# Design review: a minibinder against a molybdopterin synthase sulfur carrier subunit

The target was the molybdopterin synthase sulfur carrier subunit from Actinomycetes.

Target sequence: MGATVFLPQALQADSGGVAKVDIPLGDGGTLPLSGVLDELASRHPRLNQRIRDEQGRLRRFVNVYVDSDECRALSGLDTPVTNGSEVRVMPSVAGG

Starting binder, 84 residues: PVSEKERKEFVKFIQKENKEAMKLVFKFYFPKYPVKEVLNPKIFEEFLNLLANFSFEDLKDGFAVHGEISDKEFDELFKKFKNQ

Predicted starting complex, target first:
């Protein structure tokens, strides 16, 4: 039970070599995307440094998709993530 | 503000100081080339021109995402560059 974070090959050196990280969502079965990324950061702090800046904001060169929608088109880091959701972290070739 | 010329010189400085970071960023933007082509002057110039289109803050974020250089490391590199 939980959400799955998918990482492209370029980020897998910082996830211990895995392409998928399963994130439990706790009693409510939902977390904001920031909470999913916080759990990911607790397991793989070097990965978090590539995804978010020191203020906890998504870096401009990273797109994060919740299922099929990029989070900035939704509620950004407040986007709810539920059981069975797929979160995809995609480094971007162009800023903004 | 950091000019385009200064950003280009700083990127060259980063290559000298941290070749691995530069290889990672090159591999991301030019994935069809073998990474050793970062040493090819003609290809590196194209790469440098691509990077020079980014603002200084965007370079910082890009190197954090693609080059595995923390914000602190990036700032220290720039400080070192300015002091040479």
């Amino acid at each position: 039970m939980g959400a799955t974070v998918f990482l492209p090959q370029a980020l897998q050196a910082d996830s211990g070599g895995v392409a998928k990280v399963d994130i439990p969502l706790g009693d409510g079965g939902t977390l904001p995307l920031s909470g999913v990324l916080d759990e990911l950061a607790s397991r793989h702090p070097r990965l978090n440094q590539r995804i978010r800046d020191e203020q906890g904001r998504l870096r401009r060169f990273v797109n994060v998709y919740v299922d099929s929608d990029e989070c900035r088109a939704l509620s950004g880091l407040d986007t709810p993530v539920t059981n069975g959701s797929e979160v995809r972290v995609m480094p971007s070739v162009a800023g903004g | 503000p950091v000019s385009e010329k200064e950003r280009k010189e700083f990127v060259k400085f980063i290559q000298k100081e941290n070749k691995e970071a530069m290889k990672l960023v090159f591999k991301f933007y030019f994935p069809k080339y073998p990474v050793k082509e970062v040493l090819n002057p003609k290809i590196f110039e194209e790469f440098l021109n691509l990077l020079a289109n980014f603002s200084f803050e965007d370079l910082k974020d890009g190197f954090a995402v693609h080059g595995e250089i923390s914000d602190k490391e990036f700032d220290e590199l720039f400080k070192k560059f300015k002091n040479q």

All structures and binding outcomes described here were computed predictions, and none was measured.

## 1. Candidate K72E

On a quick pass, K72E seemed to hurt predicted binding. The binder's K72, in helix 6, had only grazed target E54, and the mutant could not be placed on the target with confidence. A glutamate there may have repelled E54. The starting design was kept.

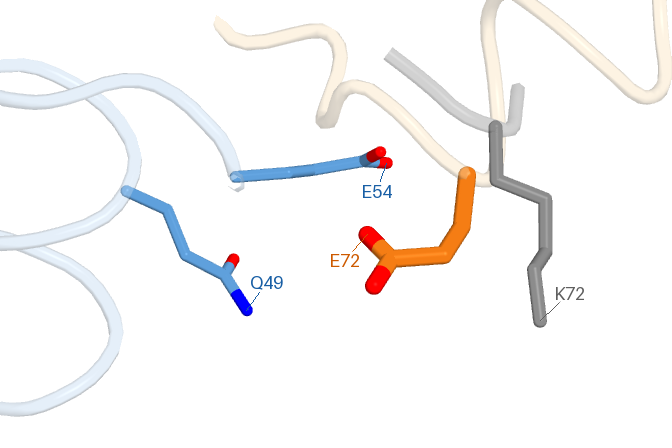
K72E near target Q49 and E54, with the old side chain in gray, the new one in orange and target residues in blue. These views use one predicted model apiece and draw its polar contacts as dashes; only those that persist from model to model count as bonds in the text.

## 2. Candidate F28Q

Against the best design so far, F28Q likely lost on predicted binding and was dropped. The phenylalanine, in binder helix 2, had rested on target P91, S92 and V93, while the glutamine version had no reliable pose. A polar amide may have been a poor match for this largely nonpolar patch.

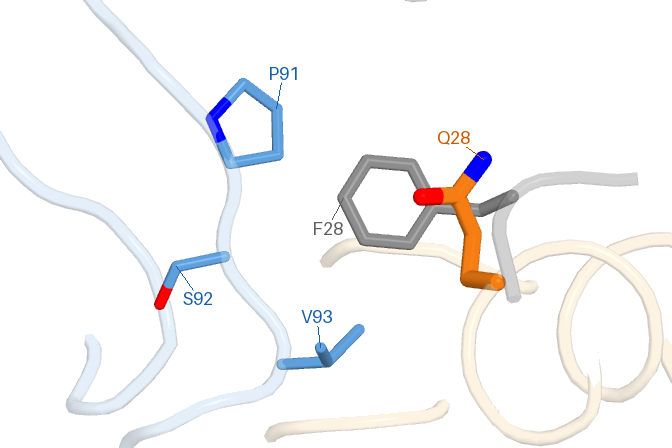
F28Q beside target P91, S92 and V93.

## 3. Candidate F54Y with D71N

Following F54Y and D71N, the binder was predicted to bind much less tightly, and neither was kept. Its loop residue F54 had packed against target F61, and D71 in helix 6 had formed a salt bridge with target R59. No dependable complex emerged. Either the added hydroxyl or the lost charge could have been responsible.

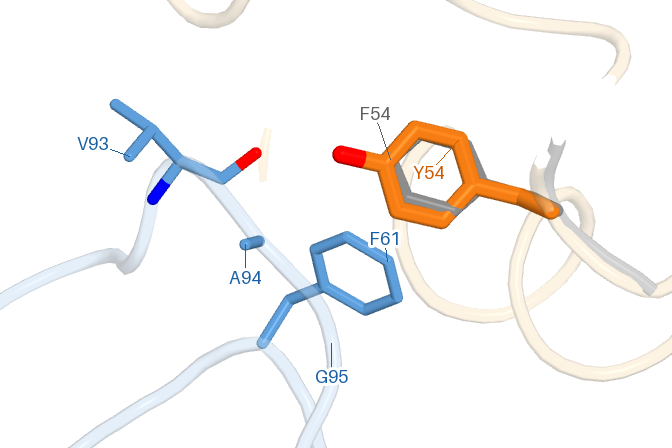
F54Y overlaid on the earlier pose, with target F61, V93, A94 and G95.

## 4. Candidate D61W

At first look, D61W seemed to hurt modelled binding badly and was set aside. The binder's D61, in helix 5, had lain against target R59 and F61 and made a salt bridge with the arginine. Tryptophan removed the charge and added a large ring, either of which could explain why the pose became uncertain.

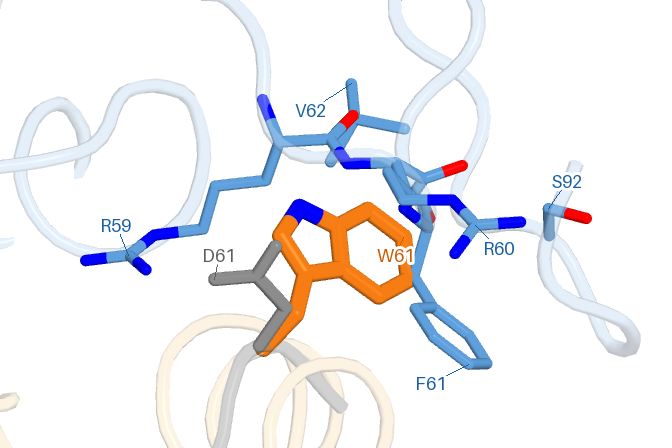
D61W overlaid on the earlier pose, with target R59, R60, F61, V62 and S92.

## 5. Candidate F54A

Compared with the best design so far, F54A likely tied on predicted binding. Alanine gave up the loop's contact with target F61 and made no steady replacement, which suggested that the binder's ring contributed little there. The starting design stayed in place.

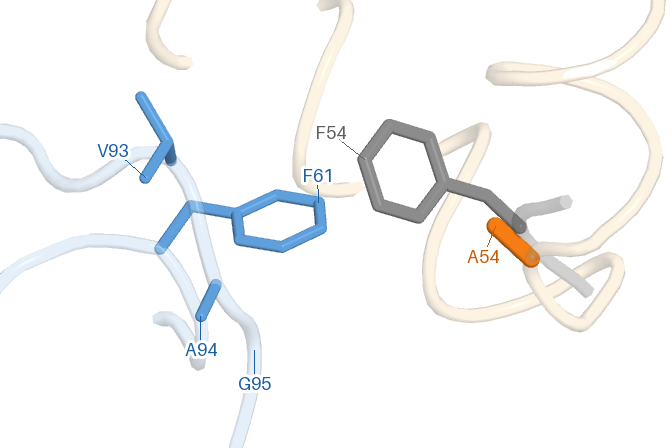
F54A near target F61, V93, A94 and G95.

## 6. Candidate D71T

With D71T, the binder was expected to hold the target far less tightly, so the aspartate stayed. D71 had sat against the like-charged target E54 while pairing with target R59. Threonine gave no trustworthy pose, suggesting that the salt bridge outweighed any repulsion. That also made D71N a plausible cause of the loss in candidate 3.

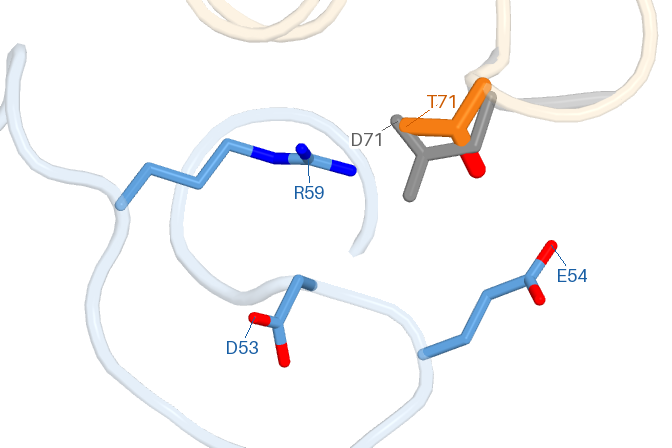
D71T overlaid on the earlier pose, with target D53, E54 and R59.

## 7. Candidate D58E with H66V

On a quick reading, D58E with H66V seemed to weaken predicted binding, and both were discarded. In binder helix 5, D58 had paired with target R60 and touched target F61, while H66 had packed against target P91 and hydrogen-bonded to the target's S92 backbone. The mutant's placement was unclear. Glutamate lengthened the acid and valine had no side-chain hydrogen bond to offer, but their effects were not separated.

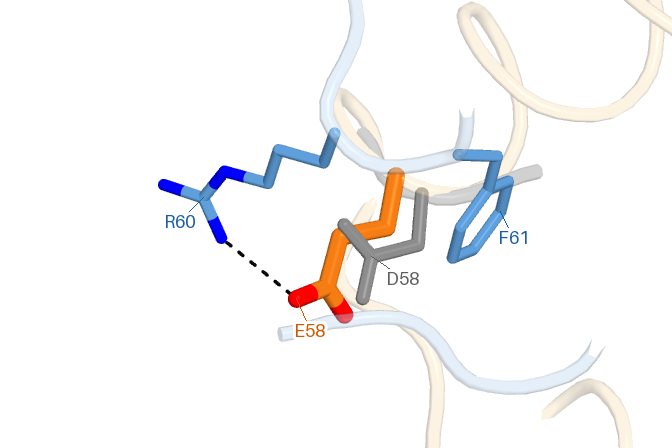
D58E beside target R60 and F61.

## 8. Candidate D61E with D75E

Against the best design so far, D61E with D75E likely lost heavily on computed binding, and neither advanced. The binder's D61 had paired with target R59, whereas D75 in helix 6 had no stable target contact. No convincing pose was found. An extra methylene at position 61 may have misplaced the charge, although an effect of D75E could not be excluded.

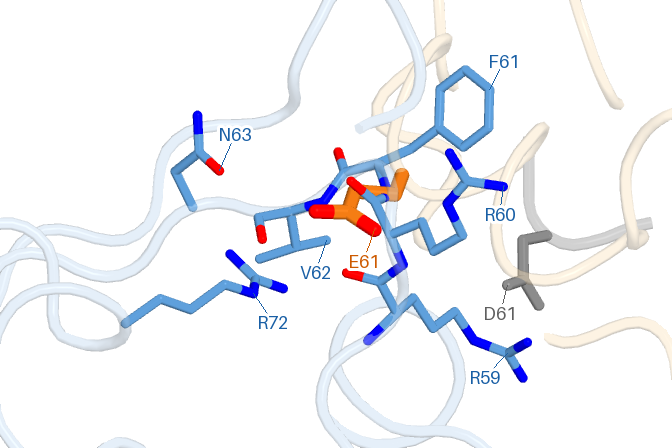
D61E overlaid on the earlier pose, with target R59 through N63 and R72.

## 9. Candidate A64P

After A64P, the binder was predicted to bind far more weakly, and alanine was retained. A64 had rested against target R59 from within helix 5. Proline lacks the backbone amide hydrogen that a helix uses, so it may have distorted this contact-rich segment, consistent with the mutant's uncertain placement.

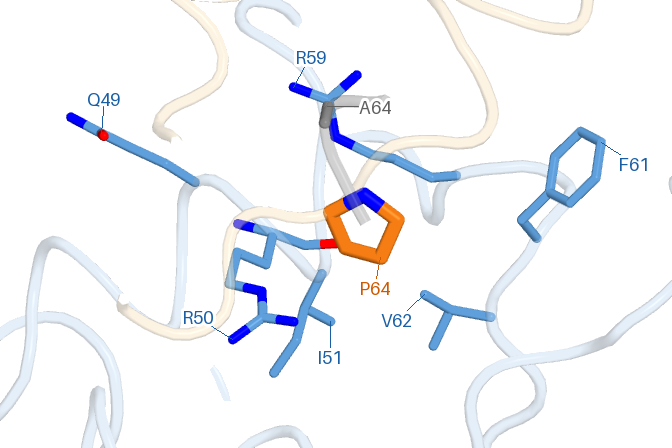
A64P overlaid on the earlier pose, with target residues including R50, R59, F61 and V62.

## 10. Candidate D61P with E68R

A quick pass suggested that D61P with E68R sharply reduced predicted binding, and the pair was dropped. The binder's D61 and loop residue E68 had formed salt bridges with target R59 and R50, respectively. The mutant lacked both acids and had no reliable pose. A helical proline and a new positive charge near target arginines were both plausible liabilities.

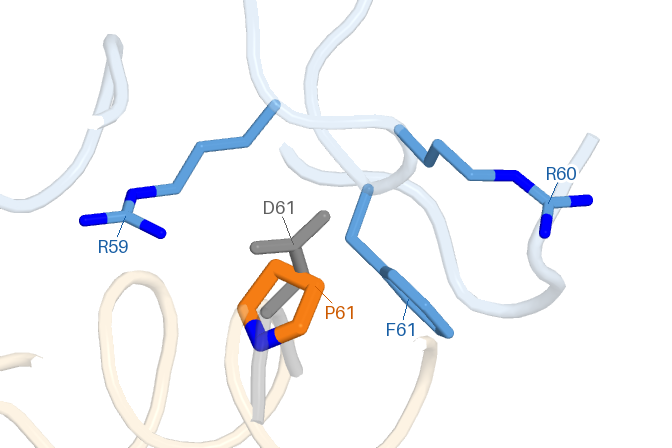
D61P overlaid on the earlier pose, with target R59, R60 and F61.

## 11. Candidate F28W with D61N

Set against the best design so far, F28W with D61N likely lost by a wide margin on modelled binding. Tryptophan enlarged the ring that had met target P91, S92 and V93, while asparagine neutralized a partner of target R59. The complex was poorly defined, and crowding could not be distinguished from charge loss. Neither mutation was kept.

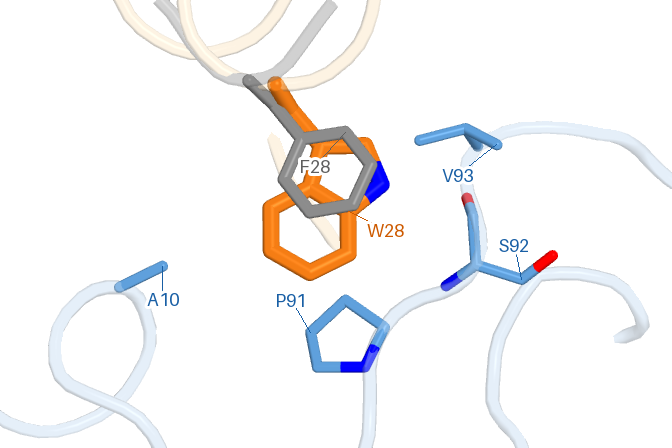
F28W overlaid on the earlier pose, with target A10, P91, S92 and V93.

## 12. Candidate F28Y

Following F28Y, the binder was expected to bind less tightly, and the mutation was left out. Tyrosine added only a hydroxyl to the ring facing target P91, S92 and V93, yet the pose became unreliable. Together with F28Q, this suggested that sizeable side chains with polar tips fitted poorly here.

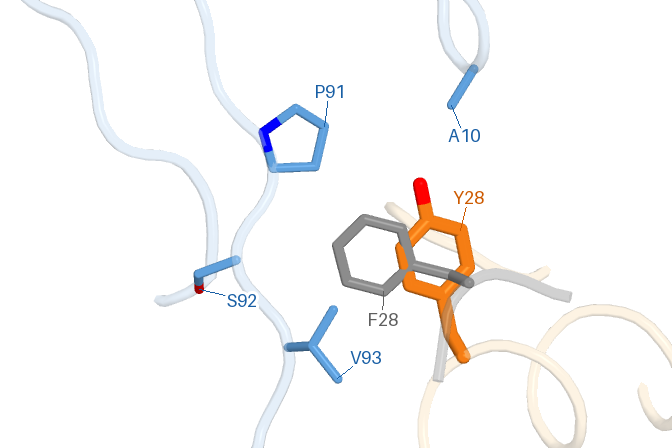
F28Y near target A10, P91, S92 and V93.

## 13. Candidate D61A

At first look, D61A seemed to damage predicted binding severely, so the starting design remained. Alanine removed the carboxylate that had paired with target R59 beside target F61, and no credible pose remained. Because alanine is small and suits helices, this was the clearest sign that the acid itself mattered.

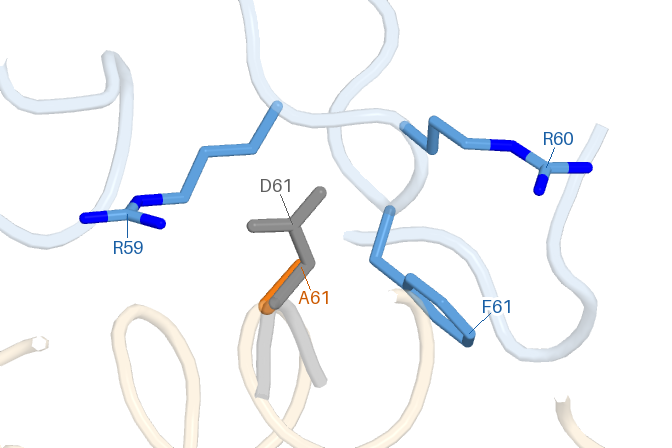
D61A overlaid on the earlier pose, with target R59, R60 and F61.

## 14. Candidate E68G

Against the best design so far, E68G likely won on predicted binding and was carried forward. The binder's loop glutamate had formed a salt bridge with target R50 but also lay near the acidic target D14. Glycine only brushed target R46 and R50, and binder V65 lost its contact with target V62. Relief from repulsion, or a more flexible loop, may have outweighed those losses.

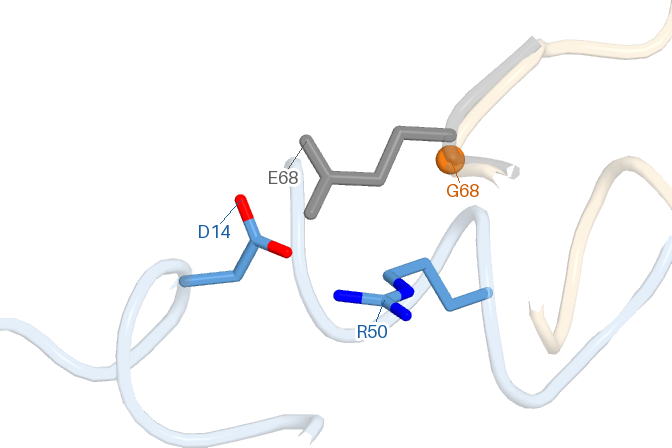
E68G beside target D14 and R50.

## 15. Candidate F28A with F47L

With F28A and F47L added to the E68G design, the binder was predicted to bind more tightly, and both were kept. A28 only grazed target V93, where phenylalanine had covered target P91 through V93. Position 47, in binder helix 4, had no steady target contact before or after.

Elsewhere, binder D58 gained packing against target R60 and binder V65 regained target V62, while binder Y29 lost its hydrogen bond to the target's V93 backbone. The smaller side chains may have let the binder settle differently, but neither mutation could be credited alone.

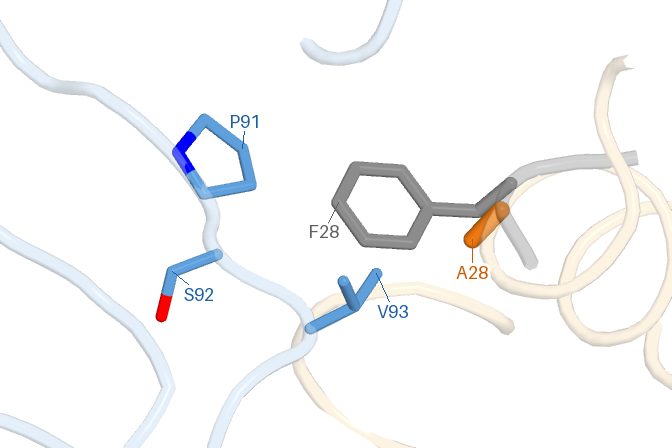
F28A beside target P91, S92 and V93.

## 16. Candidate G62I

On a quick pass, G62I seemed to help predicted binding, and it joined E68G, F28A and F47L. The glycine in binder helix 5 had scarcely reached target F61, whereas isoleucine packed against the ring. Binder Y29 recovered its hydrogen bond to target V93, although binder D58 lost its packing against target R60. Better nonpolar coverage and a steadier helix were both reasonable explanations.

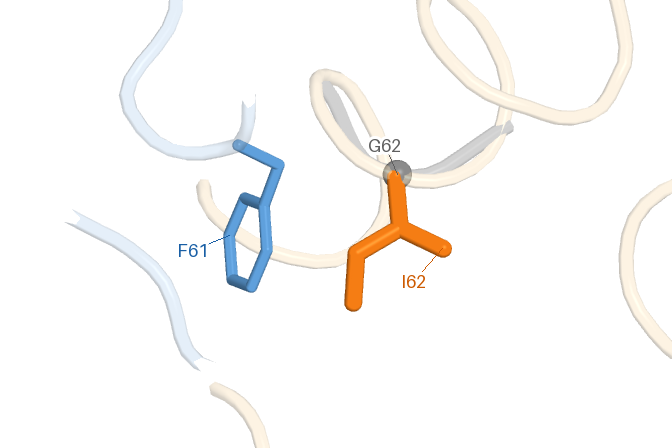
G62I beside target F61.

## 17. Candidate H66W

Compared with the best design so far, H66W likely lost heavily on computed binding and was rejected. The binder's H66 had rested on target P91 and hydrogen-bonded to the target's S92 backbone, while its own backbone bonded to target R50. The mutant could not be placed reliably. Tryptophan was probably too large to preserve that arrangement.

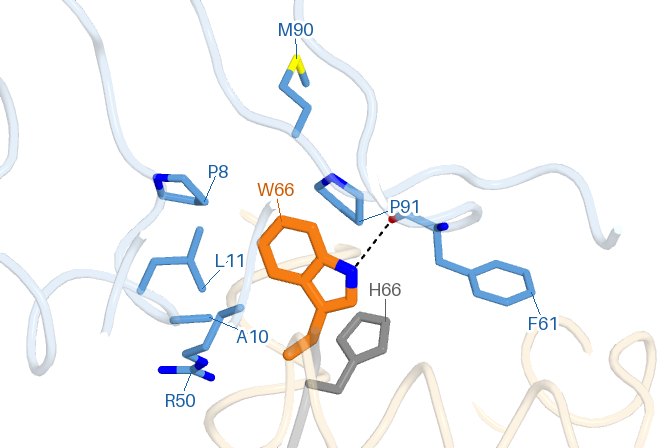
H66W among target residues including L11, R50, F61 and P91.

## 18. Candidate D71P

Following D71P, the binder was predicted to bind much less tightly, and the mutation was discarded. D71 had paired with target R59 and hydrogen-bonded to the backbone of target E54. Proline, which gave no dependable pose, could supply neither interaction and may also have disturbed helix 6. As with D71T, the result pointed to a need for the acid.

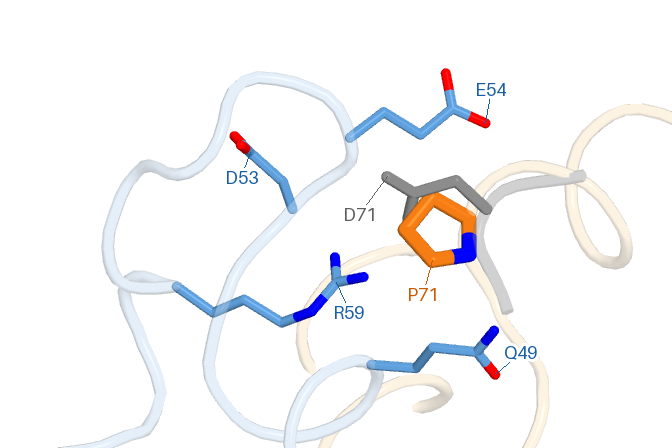
D71P overlaid on the earlier pose, with target Q49, D53, E54 and R59.

## 19. Candidate Y29R with I62E

On a quick reading, Y29R with I62E seemed to hurt modelled binding greatly, and neither was adopted. Y29, in binder helix 2, had packed against target V93 and bonded to its backbone, while binder I62 had covered target F61. Both mutations put charges against nonpolar side chains, which may explain the uncertain pose, but their individual costs were unknown.

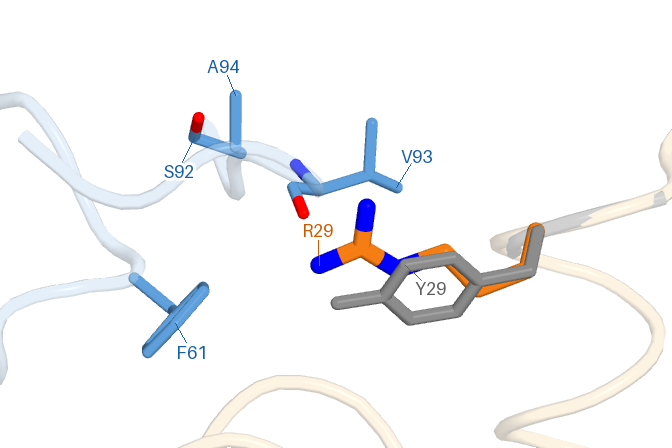
Y29R overlaid on the earlier pose, with target F61, S92, V93 and A94.

## The resulting design and what the predictions favored

Candidate 16 was the best overall, carrying F28A, F47L, G62I and E68G. Its predicted binding was far better than that of the starting design, and its interface was modelled with confidence.

Final sequence: PVSEKERKEFVKFIQKENKEAMKLVFKAYFPKYPVKEVLNPKIFEELLNLLANFSFEDLKDIFAVHGGISDKEFDELFKKFKNQ

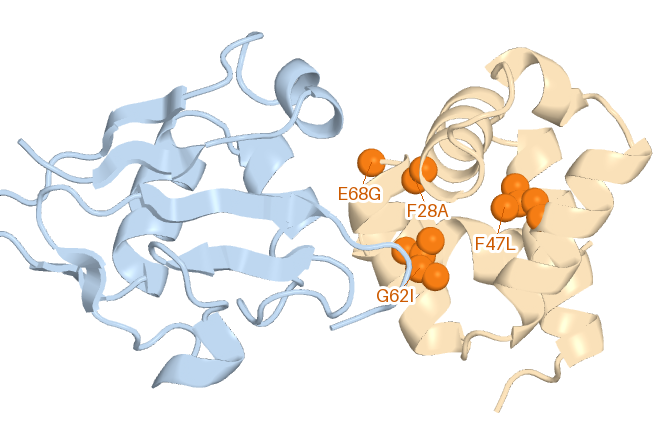
The whole final complex, with the target in pale blue, the binder in pale orange and side chains that differ from the start as orange spheres.

The predictions most clearly favored aspartates at binder positions 61 and 71, both paired with target R59. Every candidate that changed either fared far worse. Binder D58 supplied another salt bridge, to target R60, though it was never tested alone.

Around those charges, the predictions favored nonpolar packing from helix 5, with binder I62 and V65 on target F61 and binder A64 against target R59. Binder H66 and Y29 each combined packing with a hydrogen bond to the target's backbone, at S92 and V93 respectively. Glycine was preferred to glutamate at binder position 68, and alanine did well at position 28 alongside F47L. The ring of binder F54 appeared dispensable.

The predictions argued against proline at the contact positions tried in helices 5 and 6, tryptophan at binder positions 61 or 66, glutamine or tyrosine at 28, and glutamate at 72. They also disfavored placing charges at binder positions 29 and 62 together, where the target presented the nonpolar V93 and F61.